Interviewer: The target is a tail assembly chaperone: MAYQIKLNIKGETCVFTRNGEPTLRDTTNALKVQQQQLRMLNRKDGPSNDDYDENEKNLAKFAVDFWKNQFTTDDVVDGSSISLKSLDSINDAIGDSLSDGEEDKKDTAKKSPKRTSKKPLATLTTSTKQGSLKATD

The starting nanobody is: EVQLVESGGGLVQAGGSLRLFCAASGFRVRNRNVAWLRQAPGKRREWVALIALLDIPLYAKSVKDRFTISRDNAKNTVSLQMNSLKPEDTAIYFCAKETILLPGEYDSWGQGTQVTVSS

This is the structural model for those sequences.
């Protein structure tokens, strides 16, 4: 899997490529971005200036680590633009870092031998554990 | 080019249920926060629900426990199940894509679908 980002650095459009699938480090950095953004969404009066600063920092750190330190955090902050789709590239990398590679698969209904454990209620499910299930809500 | 198309609106009696769908193209719903907003006549557009990465849902207080947001990554859709509908839920419902840099800000919108709840 190859990921590209375009940045304007010192007046030049630069293209950087990352090969390979997201690593645990990339997933951890993506979770930090998401956690901060969920906090911003949960603020009663909207995000503070500090929230926007932290969000920017987390995105830049994710991008630098994801693209293997080919550029700096300042390069991300100052060189990203809508016309280069820099933020879309970062957003796609974050999403892939969180998704376990399940993308566009059509395995919605699977007739495997399913063993419904007793009474699954509304719950978050991480279902790698077959057979045993807690009744909870 | 990003596009969002809402469907599933209609007329329903109070206490009833309706399911809205948002079909997305030009981006993967798995990789973006997607929201439902609504606008009643003469009022400003208000946020209703959002589904974040890892399928984490957030709801406005007025719809919590009655509405359920979900996504179908294979069909690239987001849906809003609306139960126990009230006349005050009457509005045009819009699907919107949030930017990653500006949580709570939306950079793409659909045209909306009308939901009318009669008493």
């Amino acid at each position: 899997m190859a990921y590209q980002i375009k940045l304007n650095i010192k007046g030049e459009t630069c293209v950087f490529t990352r090969n390979g699938e997201p690593t645990l480090r990339d997933t951890t950095n993506a979770l930090k971005v998401q956690q901060q953004q969920l906090r911003m969404l949960n603020r009663k009066d909207g995000p503070s200036n500090d929230d926007y600063d932290e969000n920017e920092k987390n995105l830049a750190k994710f991008a630098v680590d994801f693209w293997k330190n080919q550029f700096t955090t300042d390069d991300v902050v100052d060189g990203s633009s809508i016309s280069l789709k820099s933020l879309d590239s970062i957003n796609d990398a974050i999403g892939d870092s969180l998704s376990d590679g399940e993308e566009d698969k059509k395995d919605t209904a699977k007739k495997s031998p399913k063993r419904t454990s007793k009474k699954p209620l509304a719950t978050l499910t991480t279902s790698t554990k077959q057979g045993s299930l807690k009744a909870t809500d | 080019e990003v596009q969002l198309v809402e469907s599933g609106g209609g007329l329903v009696q109070a206490g009833g249920s309706l399911r809205l769908f948002c079909a997305a193209s030009g981006f993967r719903v798995r990789n973006r926060n997607v929201a439902w907003l609504r606008q009643a006549p003469g009022k400003r557009r208000e946020w209703v629900a959002l589904i974040a990465l890892l399928d984490i849902p957030l709801y406005a207080k007025s719809v919590k426990d009655r509405f359920t947001i979900s996504r179908d990554n294979a069909k690239n859709t987001v849906s809003l199940q609306m139960n126990s509908l009230k006349p005050e839920d009457t509005a045009i419902y819009f699907c919107a894509k949030e930017t990653i840099l500006l949580p709570g800000e939306y950079d793409s919108w659909g045209q909306g679908t009308q939901v009318t709840v009669s008493s």

All structures and outcomes here are computed predictions, not assay measurements.

What happens with valine in place of Glu98, in the binder's CDR3?

Designer: Predicted binding is essentially unchanged. The glutamate only grazes target Leu41, and valine finds no lasting partner as the pose shifts, so the charge seems dispensable. The starting design stays.

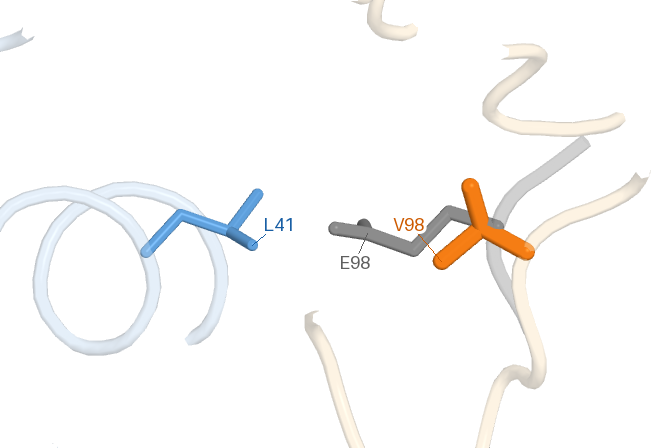
Valine in place of Glu98 near target Leu41, with the old side chain gray, the new one orange and the target blue. The close-ups each come from a single predicted structure, whose polar contacts are dashed; the discussion ignores those that don't recur across predictions.

Interviewer: And aspartate in place of Thr99 with leucine in place of Ile100, both in CDR3?

Designer: Predicted affinity rises, making this the best design so far. Position 99 has no steady contact either way. Leucine gives up isoleucine's backbone hydrogen bond to target Gln37 and its contact with Leu59, keeps Asn91, and meets Leu87 and Asp88. The binder repositions, bringing framework Leu37 and Trp47 against target Ala135 and Gly131. Neither mutation can be credited alone.

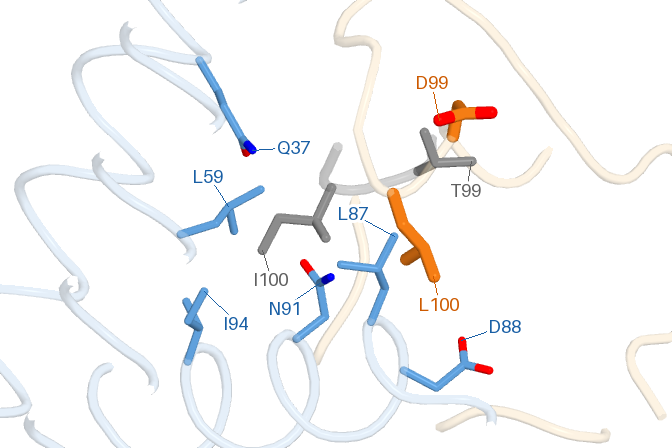
Aspartate in place of Thr99 and leucine in place of Ile100, with target Gln37, Leu59, Leu87, Asp88 and Asn91.

Interviewer: From there, threonine in place of Ile56 in CDR2, with phenylalanine in place of Leu100?

Designer: The pair is predicted to diminish binding and is dropped. In a shifted pose, phenylalanine lies against target Leu59, Leu87, Ile90, Asn91 and Ile94, and its backbone bonds to Gln37. However, binder position 56 loses target Thr123, and framework Trp47 leaves target Gly131. Those losses may outweigh the ring's hydrophobic packing.

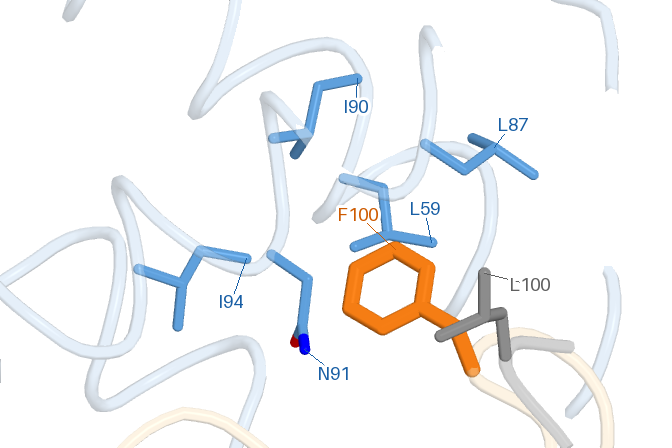
Phenylalanine in place of Leu100 among target Leu59, Leu87, Ile90 and Ile94, with the old binder overlaid on the new pose.

Interviewer: What about arginine in place of Leu102 in CDR3?

Designer: Predicted affinity holds about level, so leucine stays. Both residues rest against target Tyr52, arginine's long stem plausibly standing in for leucine. The pose moves, and binder Leu37 loses target Ala135.

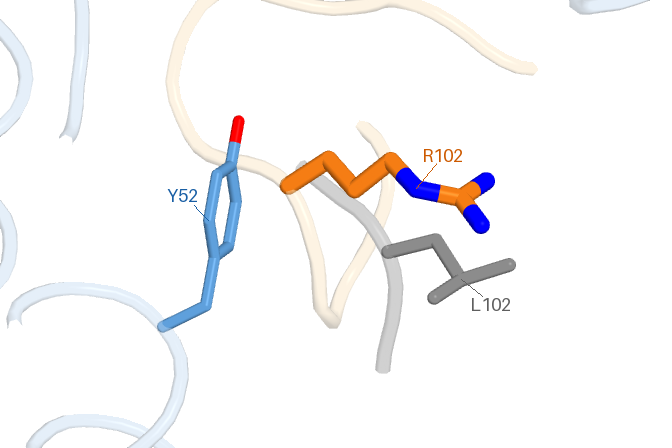
Arginine in place of Leu102 beside target Tyr52.

Interviewer: Methionine in place of Leu54 in CDR2, plus isoleucine in place of Leu100?

Designer: Predicted binding is about the same, and neither is kept. Methionine reaches target Leu31 as well as Leu98, and binder Arg30 gains a salt bridge to target Asp96. Meanwhile, position 100 loses target Asn91, and binder Leu101 loses its backbone hydrogen bond to target Asn55. The gains and losses may cancel.

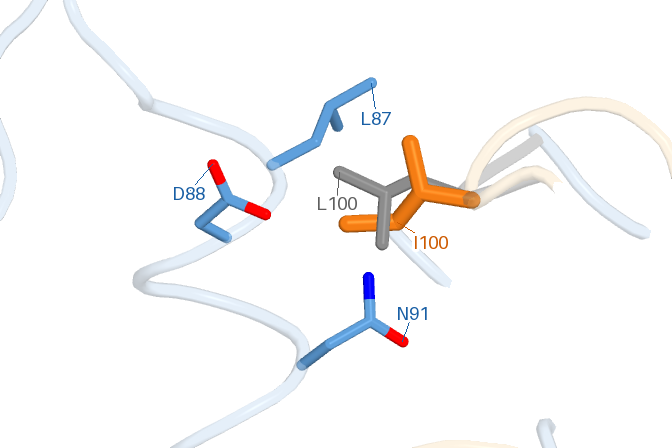
Isoleucine in place of Leu100, with target Leu87, Asp88 and Asn91.

Interviewer: How about aspartate in place of Asn33 in CDR1 and arginine in place of Leu50 in CDR2?

Designer: Predicted affinity falls sharply, and both are discarded. Beforehand, binder Leu50 sits against target Leu41, which Asn33 brushes. The variant cannot be placed reliably, so its contacts are unknown, but charges beside that hydrophobic side chain are plausibly unfavorable.

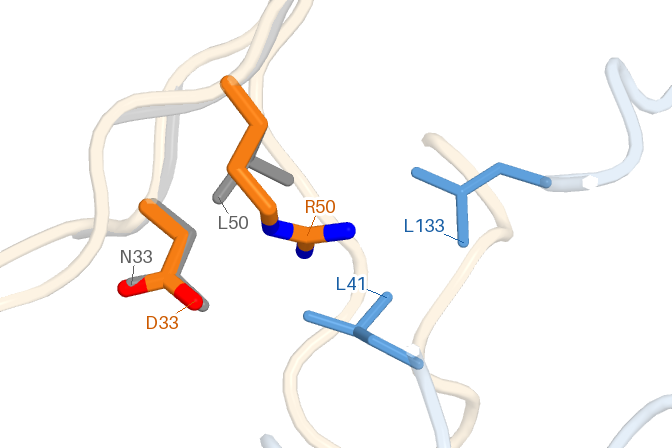
Aspartate in place of Asn33 and arginine in place of Leu50, overlaid on the earlier pose near target Leu41 and Leu133.

Interviewer: What does leucine in place of Gly104 do in CDR3?

Designer: It is predicted to diminish binding greatly, so glycine stays. Glycine skims target Leu41, Leu133 and Lys134, whereas leucine presses against Leu41 and Pro47 in an altered pose. The loop may need glycine's small size or backbone freedom.

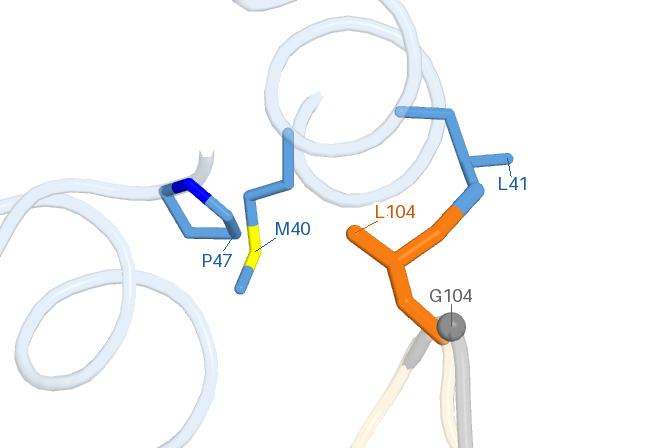
Leucine in place of Gly104 near target Met40, Leu41 and Pro47, with the old binder overlaid on the new pose.

Interviewer: Glutamine in place of Arg32 in CDR1, together with histidine in place of Leu54?

Designer: Predicted binding is greatly reduced, and the pair is set aside. Arg32 forms salt bridges with target Asp88 and Asp92, bonds to the Asp88 backbone and leans on Asn91, while binder Leu54 meets target Leu98. No trustworthy pose emerges for the variant. Removing the charge or making the hydrophobic contact more polar could each be responsible.

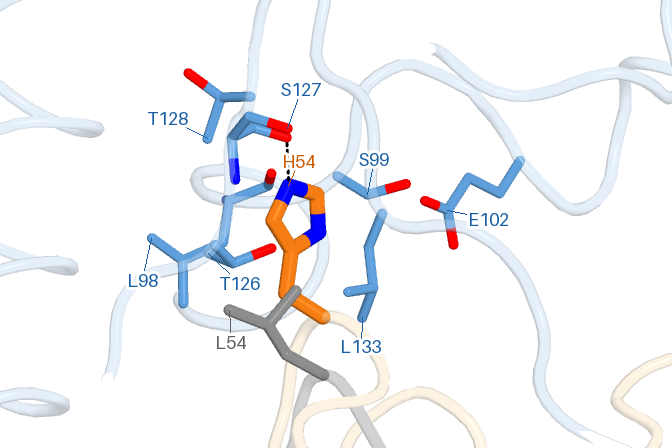
Histidine in place of Leu54, with target residues including Leu98, Ser99 and Glu102.

Interviewer: And tyrosine in place of Arg32, with phenylalanine in place of Leu58 in CDR2?

Designer: Predicted affinity decreases steeply, so neither carries forward. The pose is too uncertain to read. Tyrosine cannot replace arginine's salt bridges, and phenylalanine might fit poorly where leucine meets target Leu41, but the trial cannot separate these possibilities.

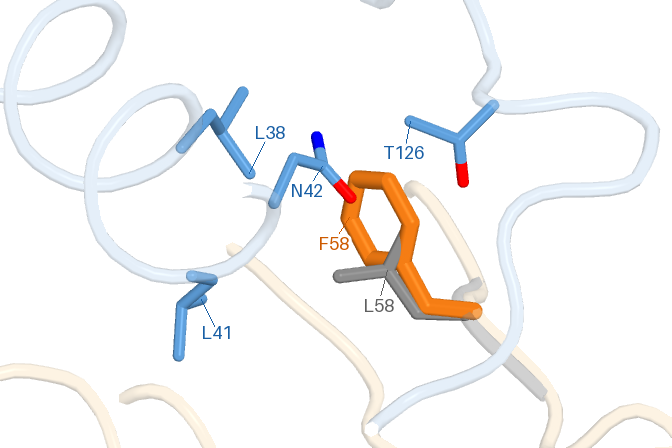
Phenylalanine in place of Leu58, overlaid on the earlier pose near target Leu38, Leu41 and Asn42.

Interviewer: Suppose tyrosine in place of Arg32 comes with arginine in place of Asp55 in CDR2?

Designer: Predicted affinity again falls a long way, and both are dropped. Tyrosine keeps target Asn91 but loses the bridges to Asp88 and Asp92. Binder position 55, previously unengaged, now bridges to target Asp100. As the pose shifts, binder Arg30 and Trp109 gain contacts while Trp47 and Leu100 lose some. Salt bridges elsewhere apparently do not compensate for those of Arg32.

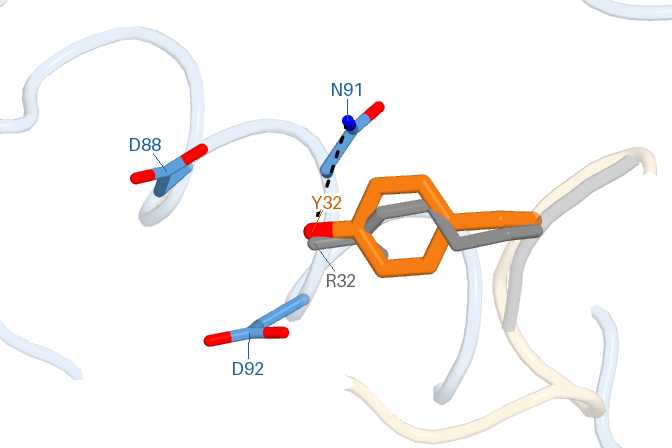
Tyrosine in place of Arg32 near target Asp88, Asn91 and Asp92, with the old binder overlaid on the new pose.

Interviewer: What about tyrosine in place of Asn33 in CDR1?

Designer: This mutation is predicted to boost binding and joins the best design so far. Where asparagine only brushes target Leu41, tyrosine packs against Gln34, Gln37 and Leu41 and hydrogen-bonds to both glutamines. A ring with a polar tip seems well suited to this mixed helical surface. Binder Leu53 also settles against target Gln34, and binder Arg30 bridges to target Asp96.

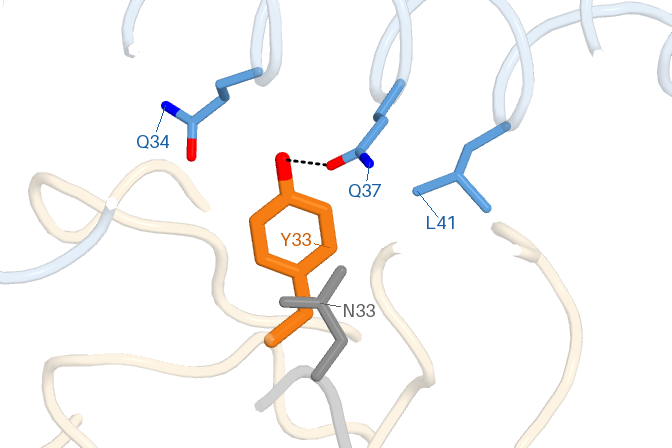
Tyrosine in place of Asn33, with target Gln34, Gln37 and Leu41.

Interviewer: On that binder, methionine in place of Leu54 and arginine in place of Leu102?

Designer: Predicted binding is improved, and both are kept. The pose shifts, yet position 54 still meets target Leu98 and position 102 target Tyr52, so the contacts do not explain the gain. Each mutation appears in an earlier neutral trial, suggesting that their pairing or the presence of binder Tyr33 matters.

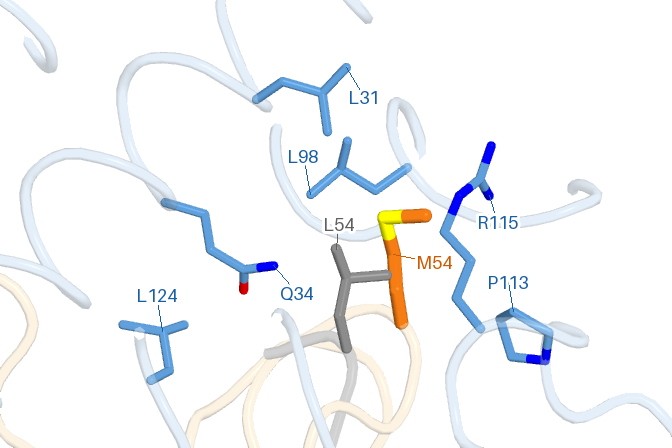
Methionine in place of Leu54, with target residues including Leu31, Gln34 and Leu98.

Interviewer: Glycine in place of Glu105 in CDR3?

Designer: Predicted affinity decreases, so glutamate remains. It lies against target Lys134, whereas glycine holds no stable contact. In the changed pose, binder Leu58 gains target Leu38, but binder Leu100 loses target Leu87. Lost packing or a floppier loop could account for the decline.

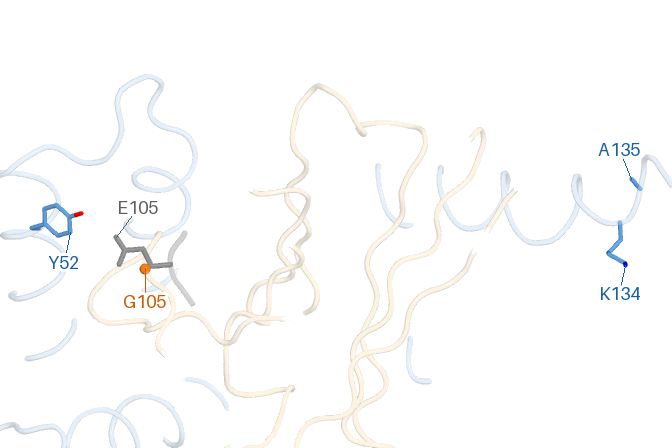
Glycine in place of Glu105, with target Tyr52, Lys134 and Ala135.

Interviewer: And valine in place of Glu98 with isoleucine in place of Leu100, in the same loop?

Designer: Predicted affinity increases, giving a new best design so far. Valine loses glutamate's faint touch on target Leu41. With the pose adjusted, isoleucine keeps target Leu87 and Asn91, adds Leu59, and makes backbone hydrogen bonds to Gln37 and Asn55. Those bonds are absent in the earlier trial pairing isoleucine with methionine, so the loop's seating probably depends on its surroundings, and neither mutation earns sole credit.

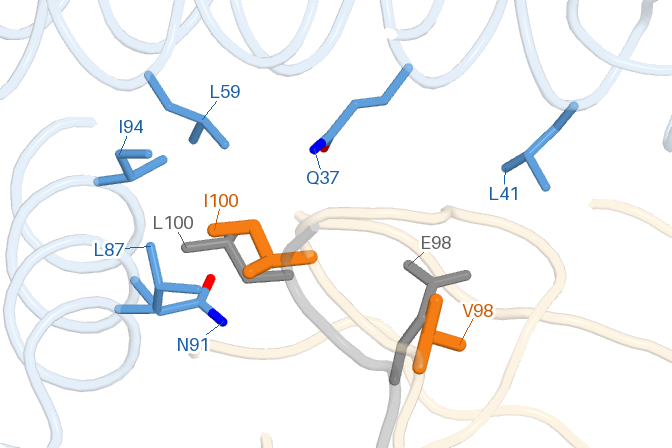
Valine in place of Glu98 and isoleucine in place of Leu100, with target Gln37, Leu41, Leu59, Leu87 and Asn91.

Interviewer: How does the binder fare with lysine in place of Arg32 and isoleucine in place of Asp55?

Designer: Predicted binding is severely reduced, and neither is adopted. Beforehand, Arg32 bridges target Asp88 and Asp92, while binder Asp55 has no steady partner. The variant has no dependable pose. Lysine keeps the charge but may lack the reach and forked tip needed to engage both aspartates, though isoleucine could also contribute.

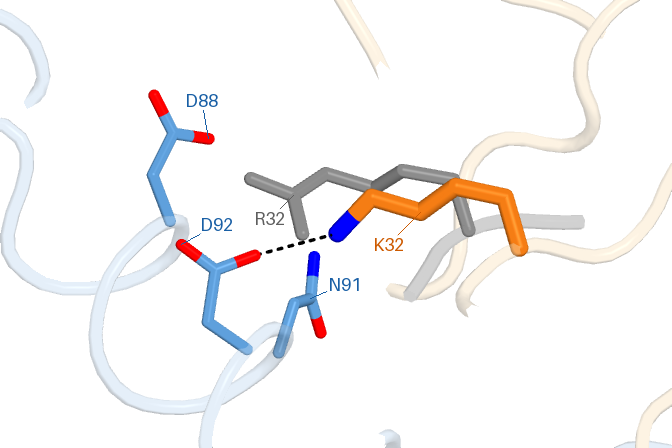
Lysine in place of Arg32, with target Asp88, Asn91 and Asp92.

Interviewer: Which design is best overall?

Designer: The one carrying Tyr33, Met54, Val98, Asp99 and Arg102, with the original Ile100 restored. Its predicted binding is greatly improved over the start, and its interface is modelled with confidence.

Its sequence is: EVQLVESGGGLVQAGGSLRLFCAASGFRVRNRYVAWLRQAPGKRREWVALIALMDIPLYAKSVKDRFTISRDNAKNTVSLQMNSLKPEDTAIYFCAKVDILRPGEYDSWGQGTQVTVSS

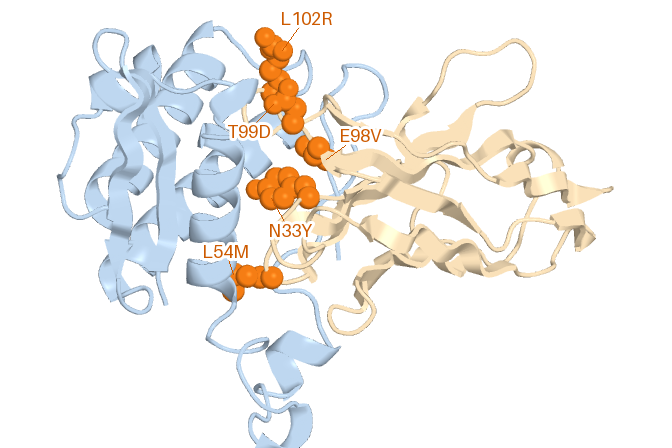
The whole final complex, with the target pale blue, the binder pale orange and side chains that differ from the start as orange spheres.

Interviewer: What does this target want from a binder?

Designer: In CDR1, the predictions favor arginine at 32 facing target Asp88 and Asp92, and tyrosine at 33 bonding to target Gln34 and Gln37, the only gain traced to a single mutation. In CDR2, they favor aliphatic side chains: leucines at 50 and 58 against target Leu41, and Leu53 and Met54 against target Leu98.

In CDR3, they favor isoleucine or leucine at 100 against target Leu87, with the best design adding backbone bonds to target Gln37 and Asn55. Arginine or leucine at 102 can cover target Tyr52, while glycine at 104 and glutamate at 105 are worth keeping. Binder Arg28, Leu101 and Pro103 also hold contacts in both the starting and final designs, though no trial varies them.

The predictions argue against bulk at 104 and against removing the side chain at 105. With less certainty, because those mutations come in pairs, they also disfavor placing charges beside target Leu41 and replacing binder Arg32, even with lysine.